Client: The target is the bacterial molybdopterin synthase sulfur carrier subunit.

Target sequence: MAVKVRIPTPLQRLTQGKEEVEGKPGTVIELINDLETKYPGIAERISEGGKVRRFVNVYVNEEDIRFLQAEQTLVKDGDEVSIVPAIAGGK

Starting binder: GIRIVGDVRVDESENGVDYYFTLEADYPLSEADYDDDAVSARRLYAATRAAKDLLSERLGVSPDKFDVLPTVKDLRPVVDVAYSGPPVDVDLQ

Predicted complex (target, then binder):
Amino acid sequence: MAVKVRIPTPLQRLTQGKEEVEGKPGTVIELINDLETKYPGIAERISEGGKVRRFVNVYVNEEDIRFLQAEQTLVKDGDEVSIVPAIAGGK
Amino acid sequence: GIRIVGDVRVDESENGVDYYFTLEADYPLSEADYDDDAVSARRLYAATRAAKDLLSERLGVSPDKFDVLPTVKDLRPVVDVAYSGPPVDVDLQ
Repeated sequence: MAVKVRIPTPLQRLTQGKEEVEGKPGTVIELINDLETKYPGIAERISEGGKVRRFVNVYVNEEDIRFLQAEQTLVKDGDEVSIVPAIAGGK
Repeated sequence: GIRIVGDVRVDESENGVDYYFTLEADYPLSEADYDDDAVSARRLYAATRAAKDLLSERLGVSPDKFDVLPTVKDLRPVVDVAYSGPPVDVDLQ
């Protein structure tokens, strides 16, 4: 049973080139910690001090978690999570 | 400015080459500036533009071809960059 997690291109170096990886169901912060056990170094790029970084957006089934329960948003088996850079115009 | 740090990762495949860069700004944010959303966003935006410009000049590739993720480490802006395309020469110029 697994959650599908989409990884932004600049971080795919840490996921062995994979655009999508699997994580365990749980809260968003628990999911990030699970990814860290599989792909060391990834949590520090997404979060700091138990919170998603201000310049990173996390979506669960296309909804921004800031409009849900933030880092405590529950993610279940079959959900899709996307991690996306939040700074516009800096391309 | 900004500078490339660590090793440049190059992954060759049958359909092209994936390049990964990490760049670090030369100077940190103060704690007050980091806590100011507008100031820190402007610094990360500027760092992102500087990273793209440096890589564009060095690689001969349009800045629009780079995928970027800015962060802050130890109060210092850091930019992770990916580029996929035909082989380019890194570190020879």

Consultant: Every structure and binding outcome discussed here is a computational prediction, not a measurement.

Client: What does T71W, in binder strand 4, do?

Consultant: It is predicted to boost binding greatly and becomes the running best. Threonine only grazes target R45 and R53, whereas tryptophan rests against both and E44. Its broad ring probably suits the nonpolar stems of these charged side chains.

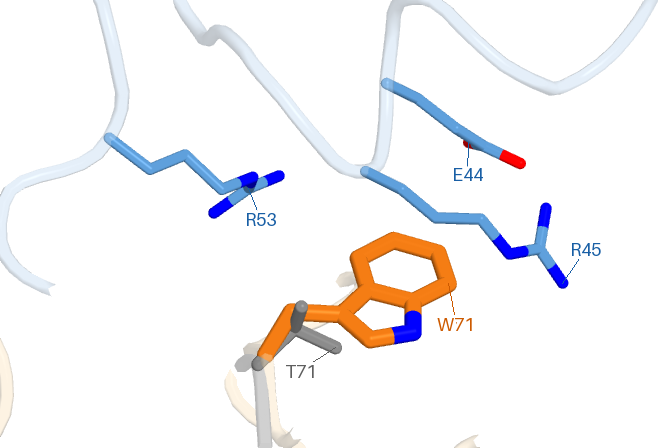
T71W, with the old side chain gray, the new one orange, and target E44, R45 and R53 blue. Each close-up shows one of several predicted models, with close polar atoms joined by dashes; some don't hold up in repeat predictions, and the text doesn't count them.

Client: And E31D with Y34F, in helix 1?

Consultant: Predicted binding is reduced. Without the hydroxyl, binder residue 34 loses its hydrogen bond to target E48, though its backbone bonds to R54. That loss is the likelier cause, since binder position 31 makes no lasting contact.

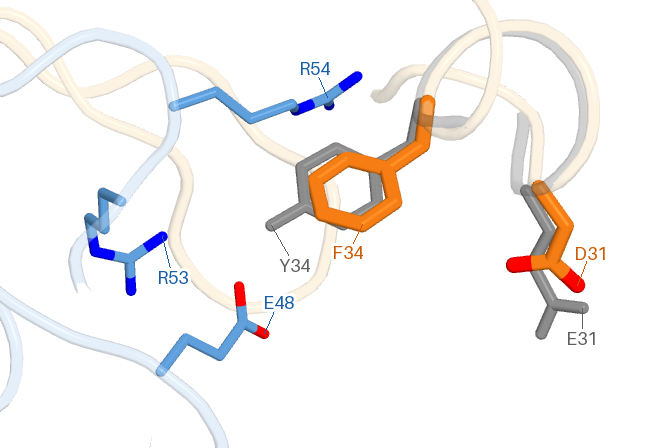
Y34F and E31D, with target E48, R53 and R54.

Client: What about T48H in helix 2 with the loop edit P63Q?

Consultant: This candidate is predicted to bind far worse. Binder residue 48 trades a faint touch on target I87 for contact with A88, while residue 63 stays uninvolved. Binder D7 loses its backbone hydrogen bond to target R13. Histidine's bulk or the loss of proline's rigidity could be responsible.

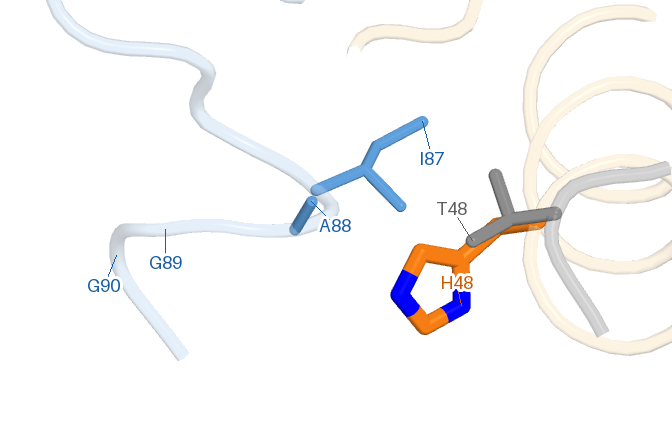
T48H, with target I87 through G90.

Client: How does Y20I in strand 3 fare?

Consultant: It is predicted to diminish binding sharply. Isoleucine still meets target Q12 and R13 and adds P10, but other interactions go, including binder K73's salt bridge to target E44. A flat ring may seat this region better than a branched side chain.

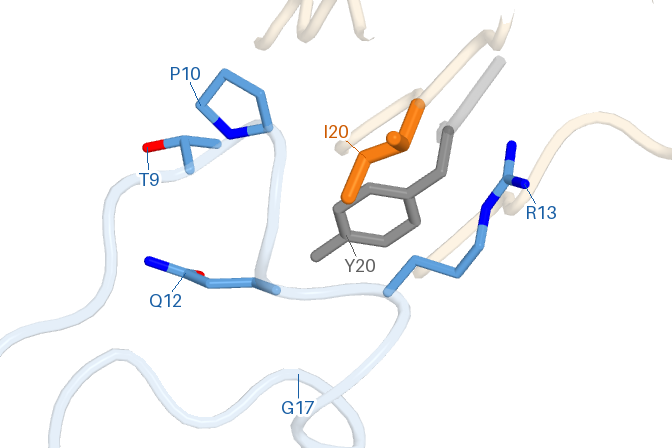
Y20I, with target P10, Q12 and R13.

Client: What of R9E in strand 2 plus V81M in strand 5?

Consultant: Predicted binding is essentially unchanged. Binder residue 9 swaps a hydrogen bond to target R13's backbone for packing against that residue, with no evident reward for the opposite charge. Methionine, like valine, only skims target P10.

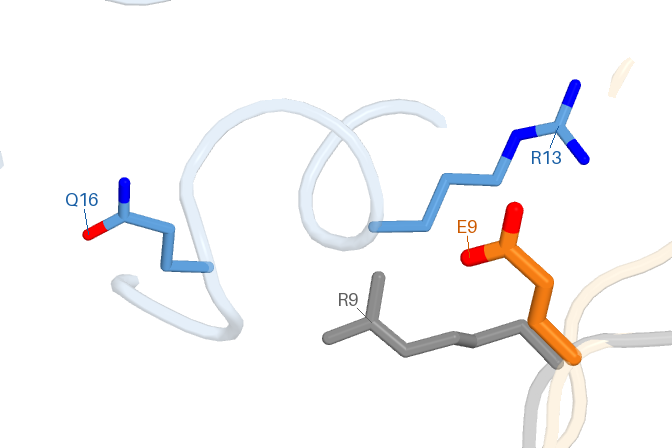
R9E, with target R13 and Q16.

Client: And V68W in strand 4?

Consultant: Predicted binding is greatly reduced. Valine sits against target A88; tryptophan gives that up and merely brushes P10 and P85. The ring is probably too large to fit beside the target's tail.

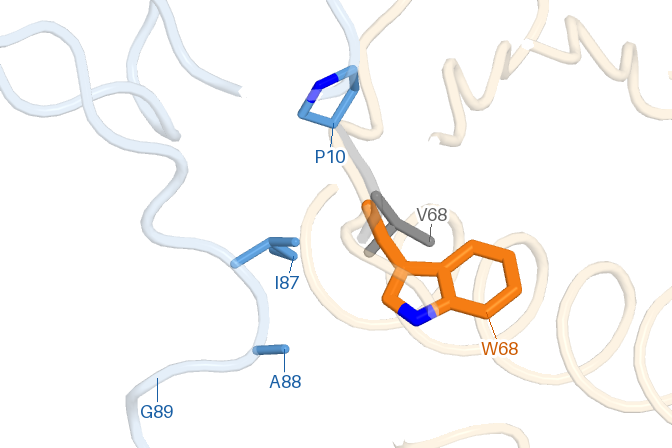
V68W, with target P10, I87, A88 and G89.

Client: What happens with S40D in helix 2 and D64S in a loop?

Consultant: The pair is predicted to bind much worse. Binder residue 40 leaves target F55 for a salt bridge with R54, and binder L44 loses target I87. Binder position 64 has no stable contact in either form, so I suspect the charge placed beside a hydrophobic patch.

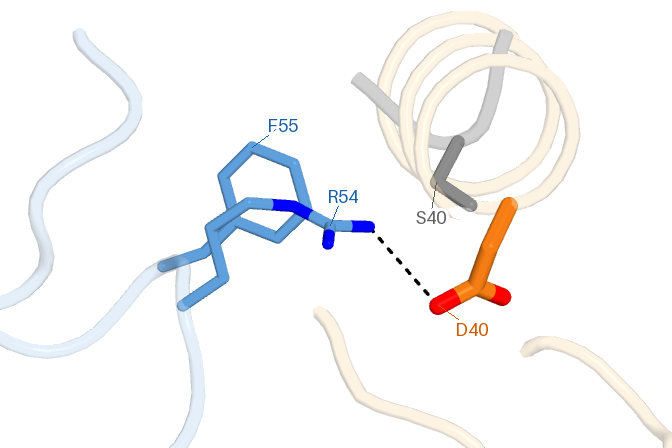
S40D, with target R54 and F55.

Client: How about Y45Q in helix 2?

Consultant: Predicted binding stays about level. Glutamine lies against target I87, which tyrosine hardly reaches, suggesting that neither the ring nor the closer contact matters much.

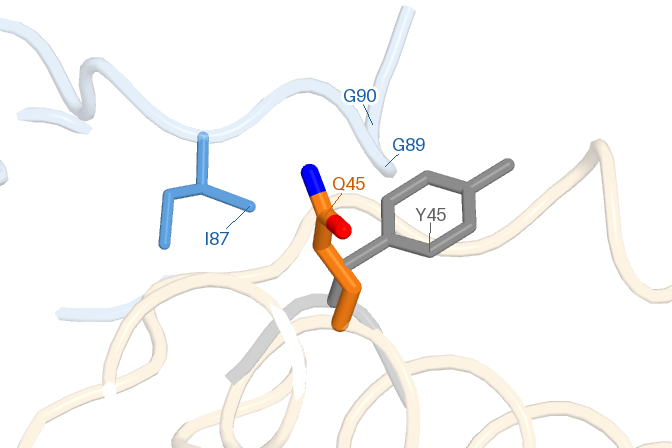
Y45Q, with target I87, G89 and G90.

Client: And R9L together with Y45M?

Consultant: These leave predicted binding about the same. Leucine leans on target R13 in place of arginine's hydrogen bond, and methionine remains at the fringe of target I87. Both binder positions appear tolerant.

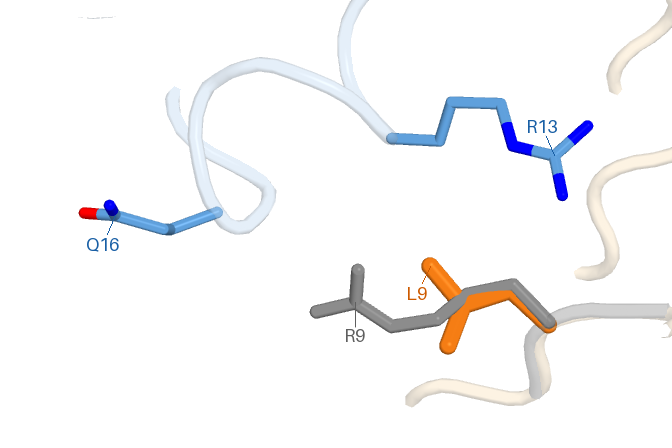
R9L, with target R13 and Q16.

Client: What about D64S with L69W in strand 4?

Consultant: There is little change in predicted binding. Tryptophan keeps leucine's contacts with target P10, L11 and P85, adds P8, R45, V56, I83 and V84, and hydrogen bonds to R45's backbone. Binder S64 stays disengaged. The contacts don't explain why this wider reach brings no gain.

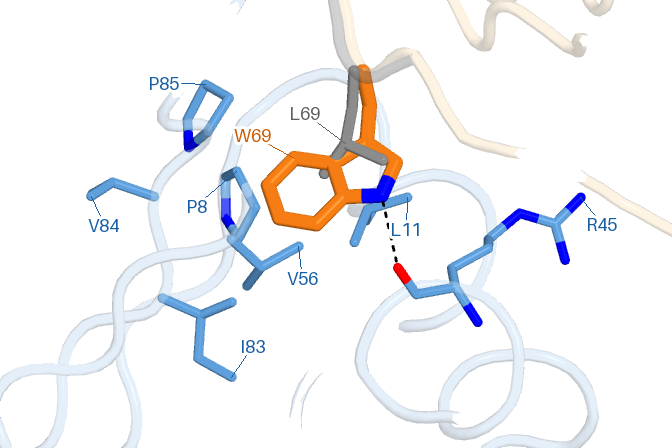
L69W, with target P8, L11, R45, V56 and I83 through P85.

Client: What does K73V in the same strand do?

Consultant: It is predicted to diminish binding. Valine cannot replace lysine's salt bridge to target E44, and binder V72's backbone hydrogen bond to target R53 also disappears. The charge pair may hold this end of the strand in place.

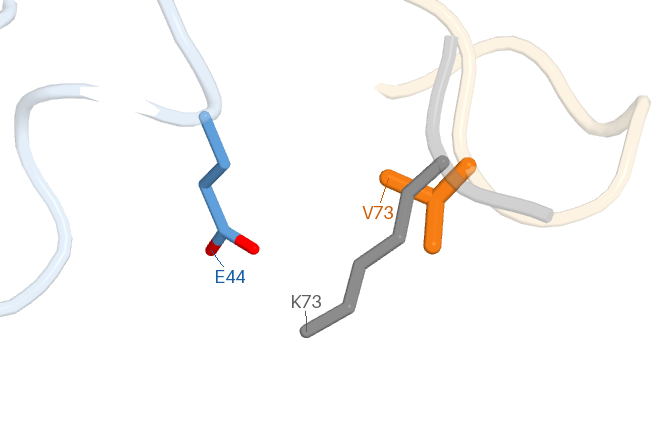
K73V, with target E44.

Client: And V81A?

Consultant: This candidate is predicted to bind worse. Both side chains scarcely reach target P10, yet packing is lost between binder L44 and target I87, and between binder D80 and target R45. Valine may support the interface indirectly, through the binder's fold.

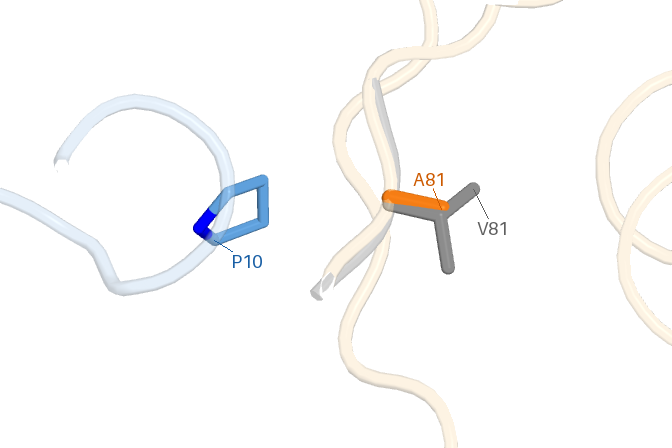
V81A, with target P10.

Client: What about V81R?

Consultant: Predicted binding is severely reduced. The candidate cannot be placed reliably on the target, so its contacts are unknown. Given the alanine and methionine candidates, this position plausibly needs an uncharged side chain with some hydrophobic bulk.

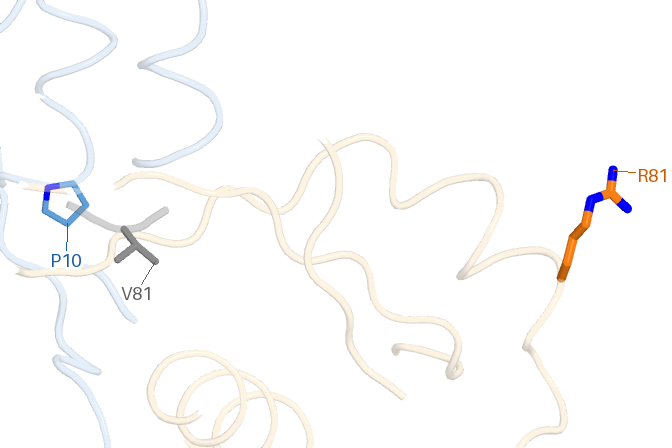
V81R laid onto the earlier design's pose, with target P10.

Client: How do S40A and L69F fare together?

Consultant: Predicted binding is improved, and both join W71 in the running best. Phenylalanine retains target P10, L11 and P85 and extends to P8, R45 and V56, while alanine keeps serine's contact with target F55. Each seems suited to its largely nonpolar surroundings, but neither can be credited alone.

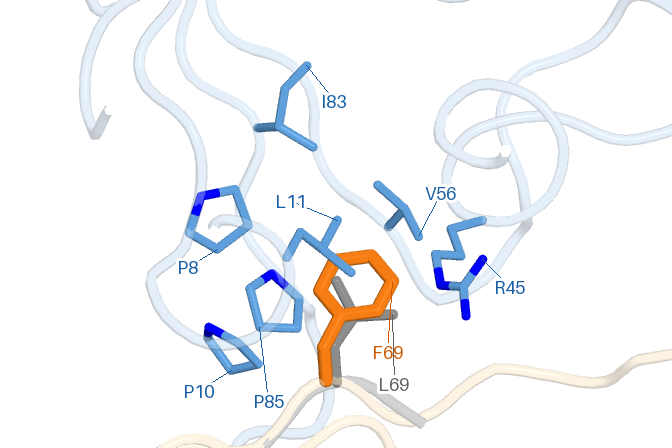
L69F, with target P8, P10, L11, R45, V56 and P85.

Client: And R9V with D18T in strand 3?

Consultant: This candidate is predicted to bind better and becomes the running best. Valine gives up arginine's hydrogen bond and close contact with target R13, and binder position 18 has no regular partner before or after. Binder Y20 and A82 gain contact with target P10. Removing positive charge near target R13 might help, but the candidates with R9E and R9L show no gain, so the cause is unclear.

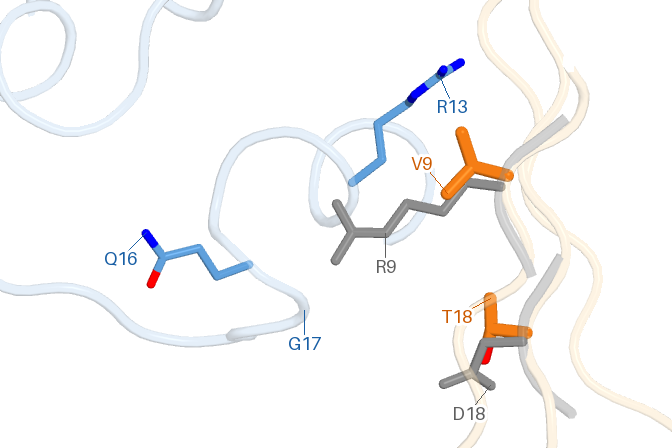
R9V and D18T, with target R13, Q16 and G17.

Client: What of L44P in helix 2 with V68A?

Consultant: They are predicted to diminish binding substantially. Proline keeps leucine's contact with target F55 but loses I87, and alanine loses valine's contact with target G89. Proline may distort the helix and alanine may leave a gap; their effects aren't separable here.

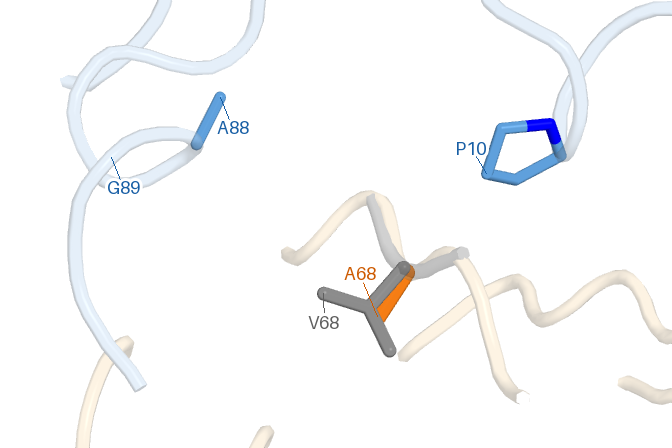
V68A, with target P10, A88 and G89.

Client: How about the loop edit D36L with V72I in strand 4?

Consultant: Predicted binding is effectively unchanged. Binder residue 36 remains marginal to target R54. Binder residue 72 bonds to target R53 through its backbone, which isoleucine can do as readily as valine.

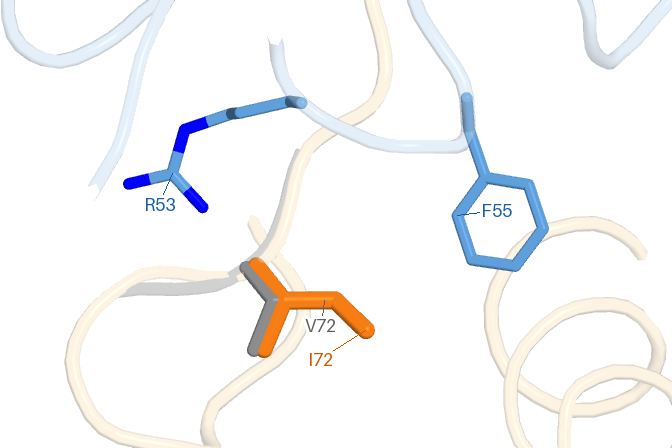
V72I, with target R53 and F55.

Client: And F69L with V72E?

Consultant: That combination is predicted to bind worse. Leucine gives up target P8, R45 and V56, while glutamate keeps the backbone hydrogen bond and adds salt bridges to target R53 and R54. This fits a preference for phenylalanine at binder position 69, though glutamate may carry its own cost.

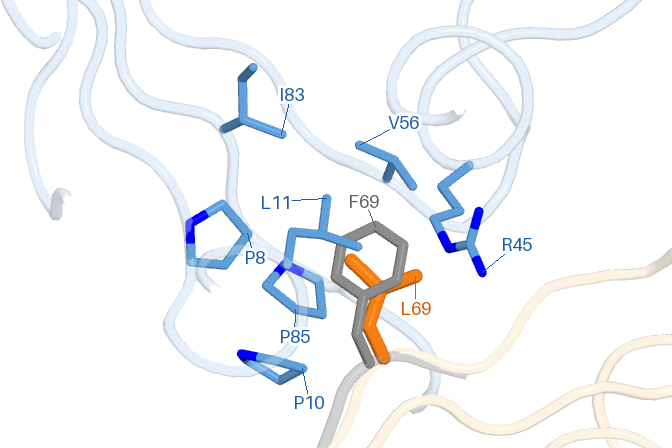
F69L, with target P8, P10, L11, R45, V56 and P85.

Client: Which candidate is best overall?

Consultant: The one carrying R9V, D18T, S40A, L69F and T71W, which is predicted to bind far better than the starting binder.

Its sequence: GIRIVGDVVVDESENGVTYYFTLEADYPLSEADYDDDAVAARRLYAATRAAKDLLSERLGVSPDKFDVFPWVKDLRPVVDVAYSGPPVDVDLQ

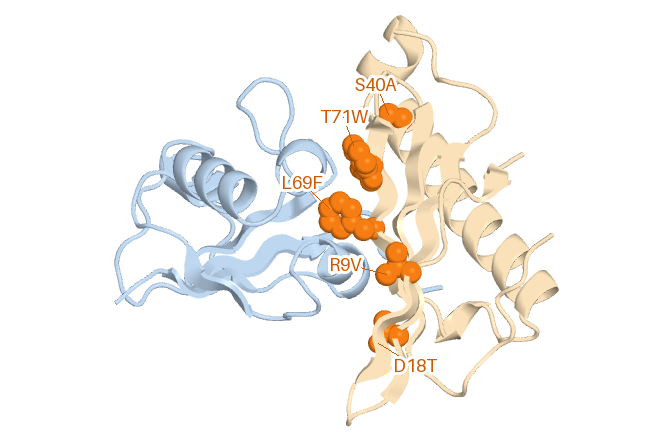
The whole final complex, with the target pale blue, the binder pale orange, and side chains differing from the start as orange spheres.

Client: So what does this target want from a binder?

Consultant: The predictions favor an interface centered on binder strand 4: tryptophan at 71 against target E44, R45 and R53, phenylalanine at 69 in the hydrophobic patch around target P10, L11 and P85, a compact valine at 68, and lysine at 73 paired with target E44.

Around that strand, they favor binder Y20 against target R13, binder Y34 bonding to target E48, nonpolar binder A40 and L44 against target F55, and a medium-sized hydrophobic residue at binder position 81. The preferences at binder positions 34, 40, 44 and 69 are less certain, because they rest on paired edits.

On the binder, the predictions argue against a large ring at 68, isoleucine at 20, and alanine or arginine at 81, and more tentatively against aspartate at 40, proline at 44 and histidine at 48. Extra contacts or salt bridges alone do not ensure better predicted binding.